# Interface mutations in a nanobody designed against a DipZ domain protein

The target is a DipZ thioredoxin-like C-terminal domain-containing protein from unclassified Nitrososphaerota.

Target sequence: MKQDHFYLVGQWKNFSDRMQTVSYNGTIILPYYAKDVHIVAAGSYTDIQILLDGKAIAVNDSGLDLKNGTAHISEHRLYNIVSSEQVGSHILTIIAHQGCQIYTFTFG

Starting nanobody, numbered sequentially along the chain: DVQLVESGGGLVQAGGSLGLSCAASGTITNVLYFGWYRQAPGKQREMVATSLGSGSPWYADSAKGRFTISRDNAKNTVYLQMNSLKPEDTAVYYCNYFQRVAEYEFGNYWGQGTQVTVSS

A model of the two together, with the target as the first chain:
């Protein structure tokens, strides 16, 4: 079974099609089995920080939209967060700054 | 700081059962997730079971239906019950805790591991 759930920590507002963090460090815990992870997100000049398996994400696992473990979130679009060489089971931790809106996750 | 000590490993026949324990000590606060990983000789460490607070636990396909993760908060101890064991379950099993220690600061803790050997 592939994991397709995520778990929220901190204060979040729930909307019909998205969630928005209202705390400084709204956190998403996402176990998955995949090679790539994308998120559909939006915000107003906000950021997300990424940990993989509890550690700073390695360059070799970093998606196209990460620089030094951080993605800048502004446009409502798909962001490439994890891009690993091999499929594997991992836990992704996303630390979303205030105002970040998360719509969905996709896995490849 | 947190220390984790696994126990309950050993030698068991295929089809048998083992219960693993992970005793946690130290400053245990705001745990975000805890779980069990395993590493067989010559293979990468793989996630087996993870508990994420209020949701149902996550299990790897190889473990689902056979393994059960649980915890006793009063004892700061997590468990992995393993049933219907197979030779391919042979590995060192590691307990893992991940907790928030400050607003943007996390602790990621591992035990030393306990060997599980399943003979055919």
């Amino acid at each position: 079974m592939k994991q397709d759930h995520f778990y929220l920590v901190g204060q979040w507002k729930n909307f019909s099609d998205r969630m928005q963090t209202v705390s400084y460090n709204g956190t998403i815990i996402l176990p998955y089995y995949a090679k790539d992870v994308h998120i559909v997100a939006a915000g107003s000049y906000t950021d997300i920080q990424i940990l993989l398996d509890g550690k700073a994400i390695a360059v070799n696992d970093s998606g196209l939209d990460l620089k030094n473990g951080t993605a800048h979130i502004s446009e409502h679009r798909l962001y490439n967060i994890v891009s690993s060489e091999q499929v594997g089971s991992h836990i992704l931790t996303i630390i979303a700054h205030q105002g970040c809106q998360i719509y969905t996750f996709t896995f490849g | 700081d947190v220390q984790l000590v696994e126990s309950g490993g050993g030698l068991v026949q295929a089809g048998g059962s083992l219960g693993l324990s992970c005793a946690a000590s130290g400053t245990i606060t705001n745990v975000l997730y805890f779980g069990w990983y395993r590493q067989a000789p010559g293979k990468q460490r793989e996630m087996v079971a993870t508990s994420l607070g209020s949701g149902s636990p996550w299990y790897a396909d190889s473990a689902k239906g056979r393994f059960t993760i649980s915890r006793d908060n009063a004892k700061n101890t997590v468990y992995l019950q393993m049933n219907s064991l197979k030779p391919e379950d042979t590995a060192v099993y590691y307990c893992n805790y991940f907790q928030r220690v400050a607003e943007y600061e996390f602790g990621n803790y591992w035990g030393q591991g306990t060997q599980v050997t399943v003979s055919s």

All structures and binding outcomes here are computed predictions, and none has been measured in an experiment.

## Aromatic contacts of the three loops

The first mutant, Y104D, replaces a CDR3 tyrosine that lies against target Y24, N25 and I95 and hydrogen-bonds to the Y24 backbone. Predicted affinity is far lower, and the starting sequence remains the best design so far. The aspartate forms a hydrogen bond with target N25, but the binder shifts and its E103 no longer rests on that residue. A short, charged side chain probably cannot cover the nonpolar surface of target Y24 and I95.

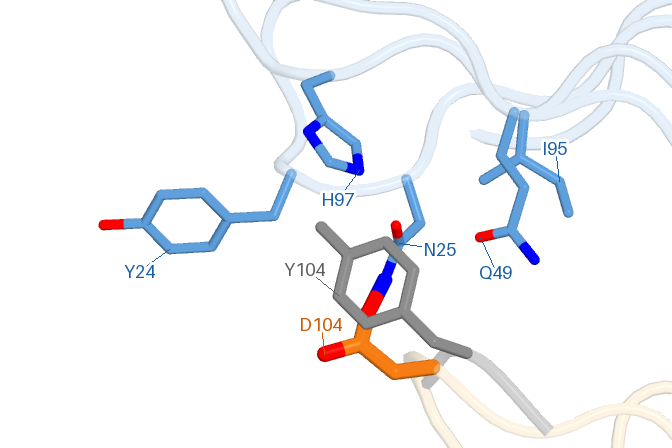
Binder mutation Y104D, with the old side chain in gray, the new one in orange, and target Y24, N25, Q49, I95 and H97 in blue. The close-ups each come from a single predicted structure, whose polar contacts are dashed; the discussion ignores those that don't recur across predictions.

Y33P alters a CDR1 tyrosine that contacts target I29 and I91 and hydrogen-bonds to the backbone of target G54. This mutant is far inferior by the score, and it cannot be placed reliably on the target. Proline offers neither the aromatic surface nor the hydroxyl, and it may also distort the binder's backbone.

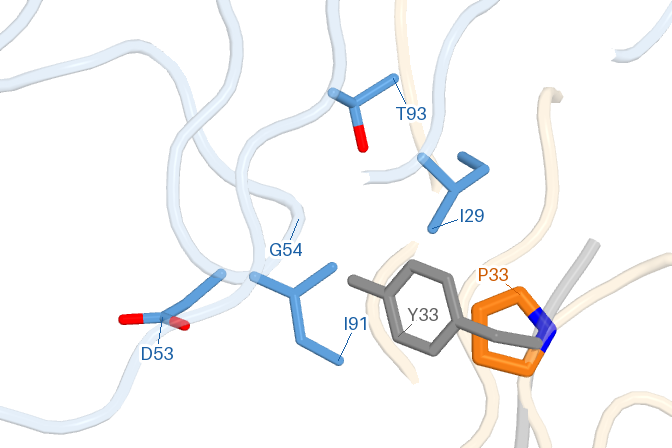
Y33P overlaid on the earlier pose, with target I29, D53, G54, I91 and T93.

Y33G removes the same side chain, while G55F enlarges a CDR2 glycine that only grazes target Y7. Together they give a much lower predicted affinity and an uncertain binding position. Uncovering the two target isoleucines is a plausible cause, although either mutation could be responsible.

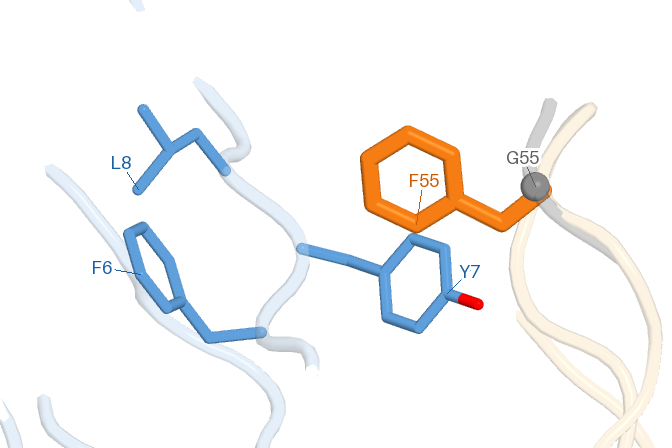
G55F superimposed on the earlier pose, beside target F6, Y7 and L8.

W58F puts a smaller aromatic ring in place of the CDR2 tryptophan that rests on target P31 and S89. By the score, the mutant is greatly inferior to the best design so far. No dependable complex emerges, which suggests that this site needs the breadth or shape of the indole.

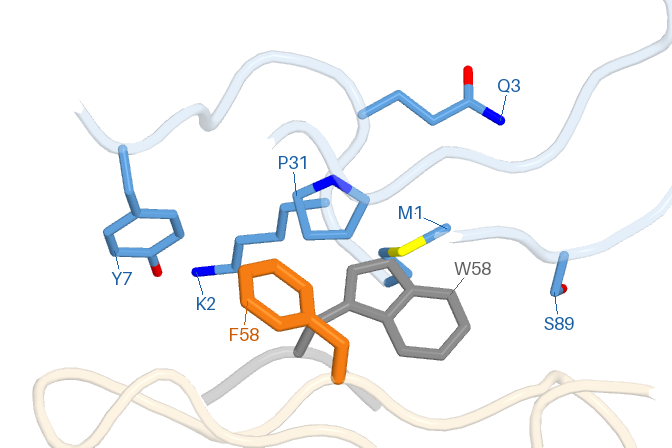
W58F among target M1, K2, Q3, Y7, P31 and S89.

## The target's strands and their margins

L32M and F106L change two hydrophobic contacts at once: the CDR1 leucine meets target V9 and I29, and the CDR3 phenylalanine meets target L51 and I95. Predicted affinity is far lower, with no settled arrangement of the chains. Both replacements are nonpolar, so shape probably matters on these strands, but the pair does not reveal the cost of each.

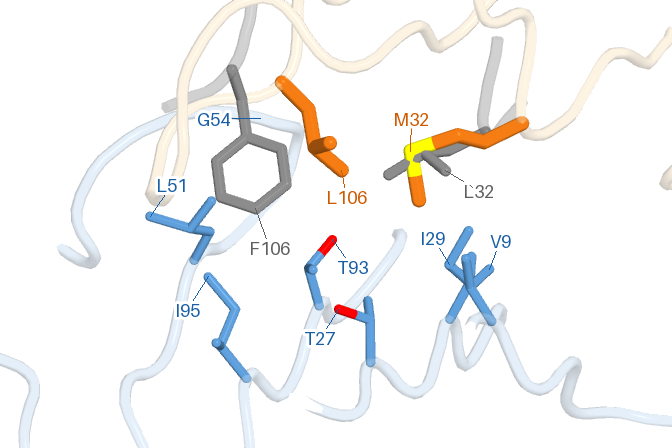
L32M and F106L, with target residues including V9, I29, L51 and I95.

W58S exchanges the tryptophan over target P31 and S89 for a small polar residue. The result is far inferior by the score, and the binder's placement is again doubtful. Since neither serine nor phenylalanine substitutes, the large double ring appears important.

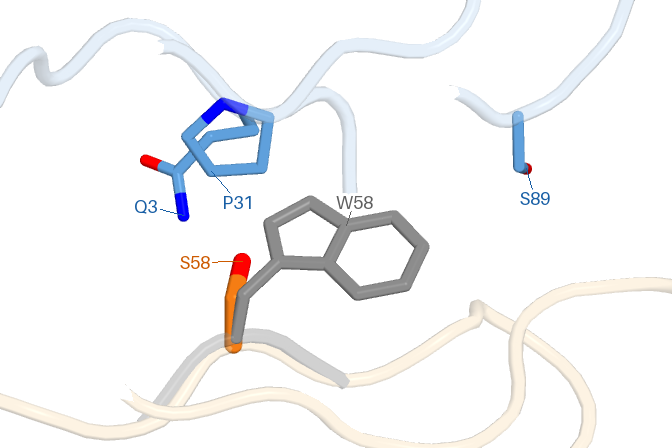
W58S laid onto the earlier pose, near target Q3, P31 and S89.

G55L adds a branched side chain where the binder's glycine only brushes target Y7. Predicted affinity is much lower. The modelled complex is too uncertain to interpret, and so faint an original contact does not explain the loss. CDR2 may need a backbone conformation that favors glycine, or it may lack room for leucine.

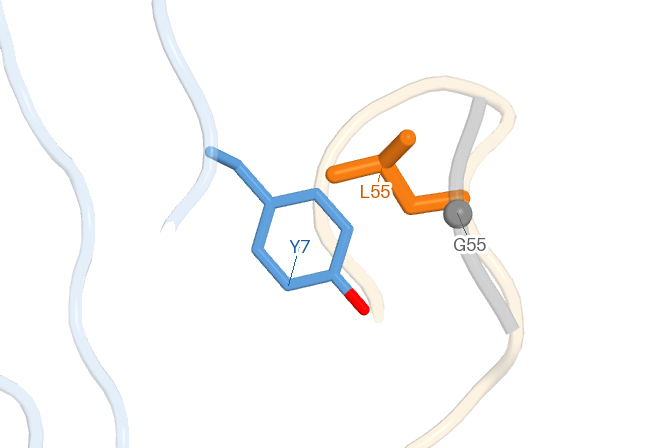
G55L overlaid on the earlier pose, next to target Y7.

L32M now appears alone, at the contact with target V9 and I29. It too is far inferior by the score and leaves the pose unresolved, so this mutation is damaging even without F106L. Branched leucine probably fits these two residues more snugly than the longer, more flexible methionine.

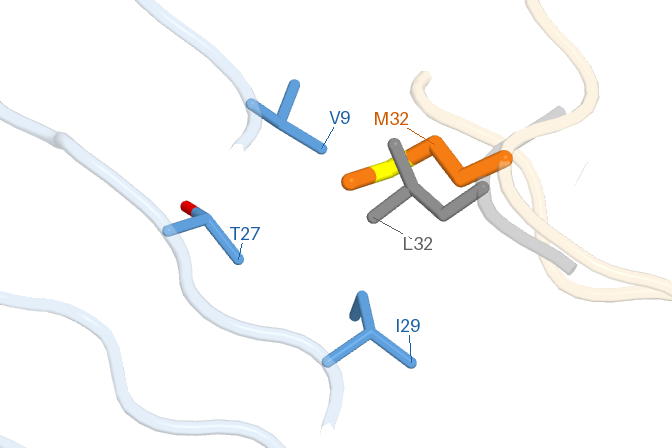
L32M superimposed on the earlier pose, with target V9, T27 and I29.

Y33R replaces the tyrosine over target I29 and I91, and N108I replaces a CDR3 asparagine that touches target G54 and hydrogen-bonds to the backbone of target D53. The pair has a far lower predicted affinity and no trustworthy pose. A charged arginine seems ill suited to two isoleucines, though a contribution from N108I cannot be excluded.

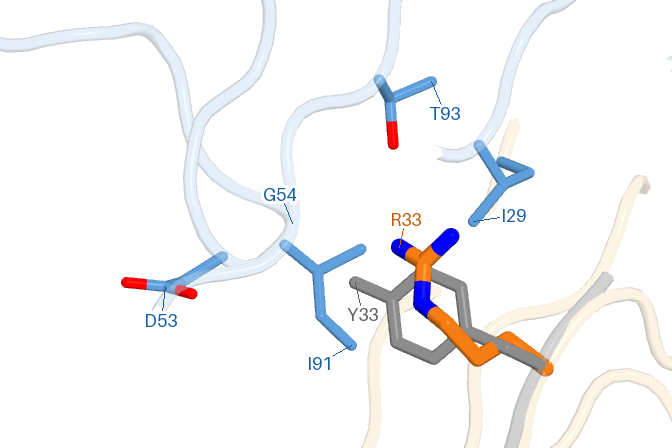
Y33R laid onto the earlier pose, with target I29, D53, G54, I91 and T93.

## CDR2 and the base of CDR3

S56D introduces a charge at a CDR2 serine whose backbone hydrogen-bonds to target Y7. Predicted affinity is essentially unchanged, and the mutation is not kept. Aspartate makes the same bond, presumably because a main-chain interaction depends little on the side chain.

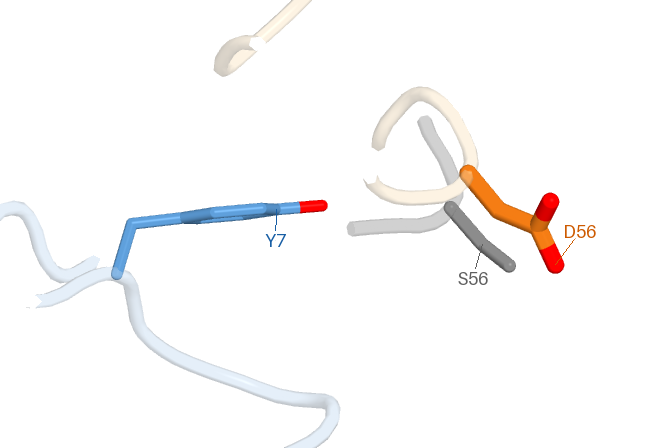
S56D beside target Y7.

L52V shortens a CDR2 leucine nestled against target Y7, I29 and P31, while F98Q replaces a CDR3 phenylalanine lying on target L51 and G54. By the score this mutant is greatly inferior, and its orientation on the target is unclear. Both mutations remove nonpolar surface from hydrophobic contacts, and either or both could account for the loss.

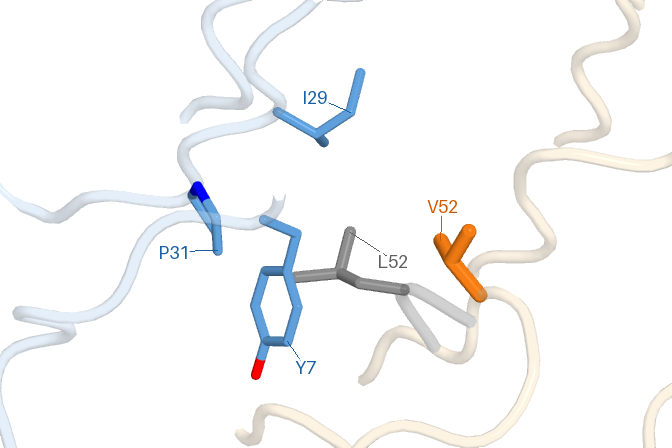
L52V overlaid on the earlier pose, with target Y7, I29 and P31.

N108G removes the asparagine that bonds to the backbone of target D53 and leans on target G54. The mutant is comparable by the score, so the starting sequence is still the best design so far. Glycine scarcely reaches target G54, and binder W58 and E103 lose their packing against target S89 and N25, respectively. In exchange, binder M47 gains a main-chain hydrogen bond with target S89, binder W58 meets target Y32, and binder F98 meets target T93. These adjustments may offset the lost bond.

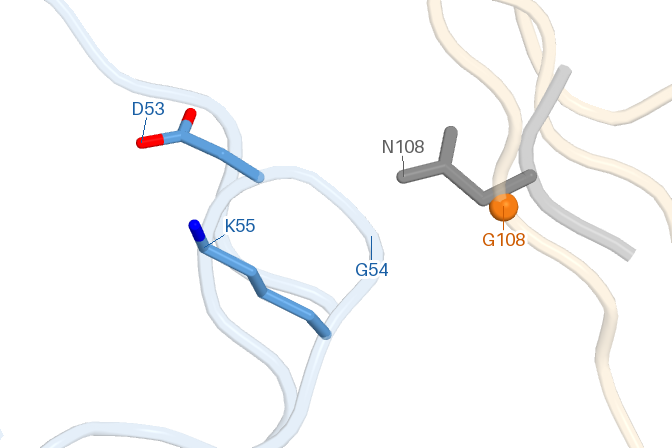
N108G near target D53, G54 and K55.

## Side chains facing target Y24 and I29

Y104M puts methionine in place of the tyrosine that covers target Y24, N25 and I95 and bonds to the Y24 backbone. Predicted affinity stays about level, and the mutation is not carried forward. Methionine keeps the contacts with target Y24 and I95 but makes no hydrogen bond. Set beside Y104D, this suggests that nonpolar coverage is the main contribution of the position.

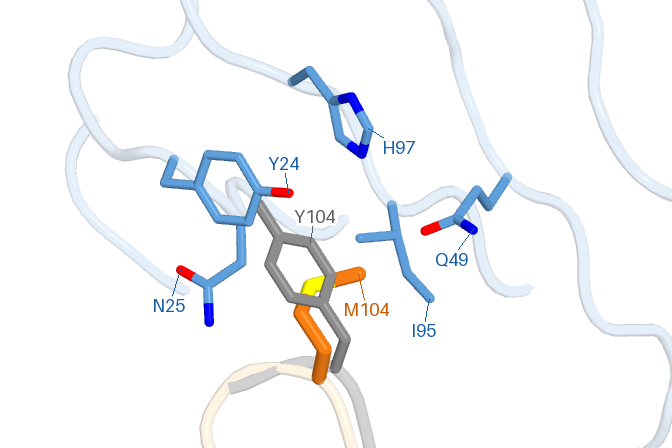
Y104M with target Y24, N25, Q49, I95 and H97.

Y33F removes the hydroxyl from the tyrosine that spans target I29 and I91 and bonds to the backbone of target G54. It comes with G55S, at the glycine that skims target Y7. Predicted affinity is far lower, and no clear pose is found. The missing hydrogen bond may matter, but so may the missing glycine, given the result for G55L alone.

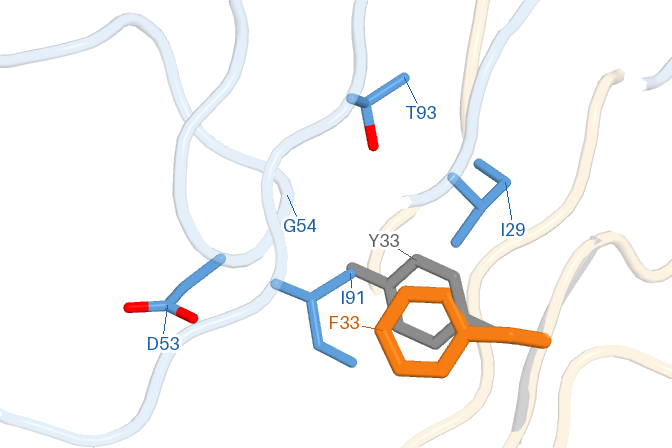
Y33F superimposed on the earlier pose, with target I29, D53, G54, I91 and T93.

E103D shortens a CDR3 glutamate that lies along target Y24 and N25 and bonds to N25 through its own backbone. Predicted affinity is higher, and this mutant becomes the best design so far. Aspartate retains the backbone bond and the contact with target Y24, while its packing against target N25 gives way to a side-chain hydrogen bond. The charge is the same, so the benefit probably comes from a shorter reach that better positions the carboxylate against this loop.

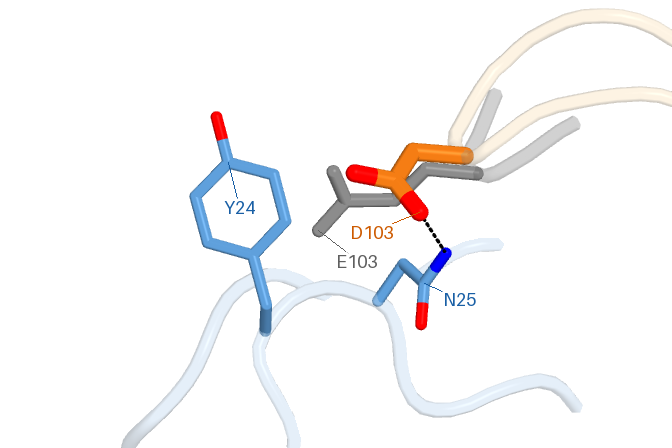
E103D beside target Y24 and N25.

## Around target Y7 and I95

F34M and S54G are added to the E103D design. Binder F34, in CDR1, has no persistent target contact, and binder S54, in CDR2, only grazes target Y7. The mutant is superior by the score, and both mutations are carried forward. Neither new residue gains a contact, but binder L52 now reaches target F6. The effect may be indirect, through internal packing or loop shape, and it cannot be assigned to either mutation alone.

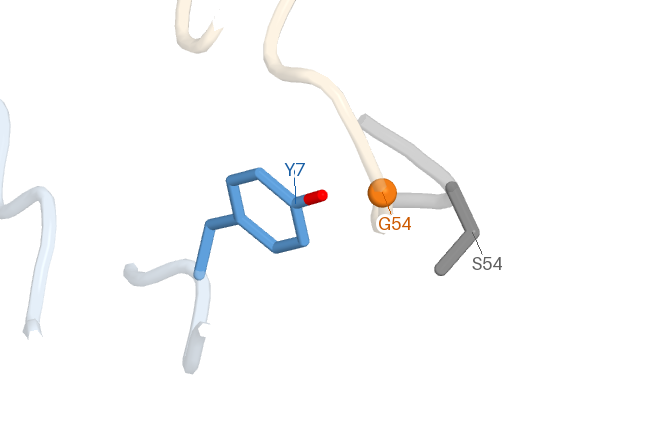
Binder mutation S54G next to target Y7.

Y104D and F106Y alter two CDR3 rings. In the best design so far, binder Y104 contacts target Y24, N25, I95 and H97 and bonds to the Y24 backbone, while binder F106 covers target L51 and I95. Predicted affinity is much lower, and both mutations are discarded. The binder moves, leaving its D104 at the fringe of target Y7 and its Y106 on target I29. Binder L52 loses target F6, and binder R100 and D103 lose hydrogen bonds to target T27 and Y24, respectively. As in the first mutant, aspartate probably fails to hold the nonpolar patch, and the separate effect of F106Y is unknown.

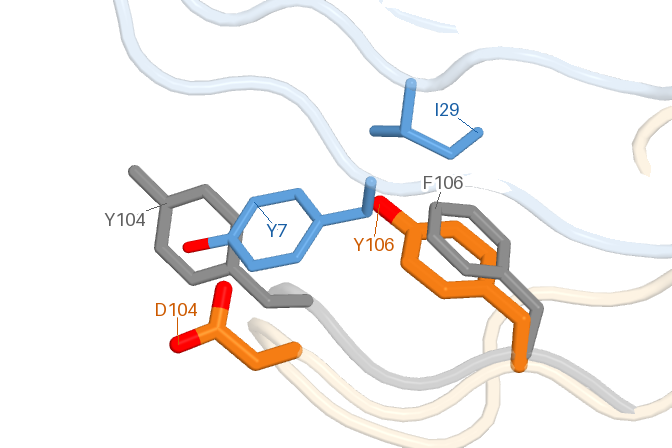
Y104D and F106Y with target Y7 and I29, the old binder laid onto the new pose.

G54S restores serine at the binder position that brushes target Y7, and P57I replaces a CDR2 proline with no lasting target contact. Predicted affinity is higher, making this the best design so far. The serine now sits against target Y7, although binder I57 still makes no steady contact. In the binder's framework, Y37 touches and hydrogen-bonds to target D53, and M47 gains a main-chain hydrogen bond with target S89. Removing proline may let CDR2 and the adjoining framework settle closer, but neither mutation is tested alone.

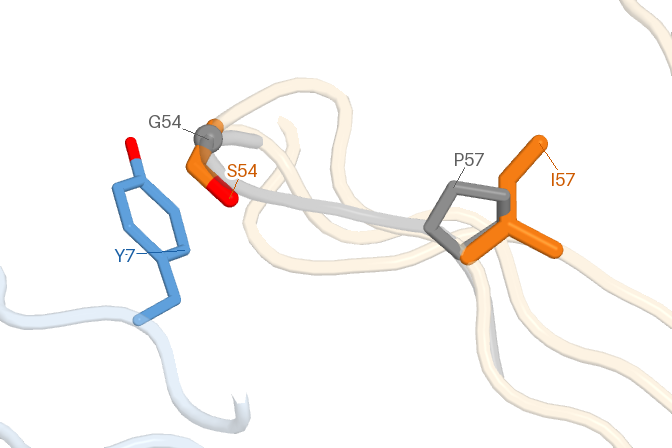
Binder mutations G54S and P57I, with target Y7.

## The whole interface

The best design overall carries F34M, P57I and E103D, with position 54 back at its original serine. Its predicted affinity is far higher than that of the starting nanobody, and its interface is modelled with confidence.

Final sequence: DVQLVESGGGLVQAGGSLGLSCAASGTITNVLYMGWYRQAPGKQREMVATSLGSGSIWYADSAKGRFTISRDNAKNTVYLQMNSLKPEDTAVYYCNYFQRVADYEFGNYWGQGTQVTVSS

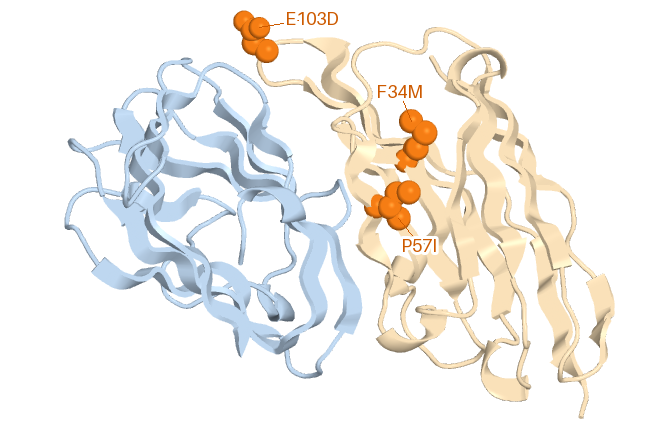
The final complex, with the target in pale blue, the binder in pale orange and the side chains that differ from the start as orange spheres.

The predictions favor a binder that covers the target's strands with closely fitting nonpolar side chains. Single mutations support leucine at binder position 32, against target V9 and I29, and tryptophan at 58, against target P31. At 104 they support a large, mostly nonpolar residue, tyrosine or methionine, against target Y24 and I95. Tyrosine appears preferred at 33, although only proline is tried there alone. Binder L52, F98 and F106 extend the hydrophobic surface, but the evidence for keeping them comes from paired mutations.

Around this core, the predictions favor aspartate over glutamate at binder position 103, even though only its backbone bond to target N25 persists in the final model. Binder Y37, M47, T50 and R100 make further contacts that are never tested, while positions 56 and 108 tolerate aspartate and glycine, respectively. Binder M34 and I57 each arrive in a favorable pair, which suggests that residues outside the contact surface can help to seat it.

The changes to avoid, for predicted affinity, are aspartate at binder position 104, a smaller residue at 58, methionine at 32, proline at 33, and a bulky side chain, or possibly any side chain, in place of the glycine at 55.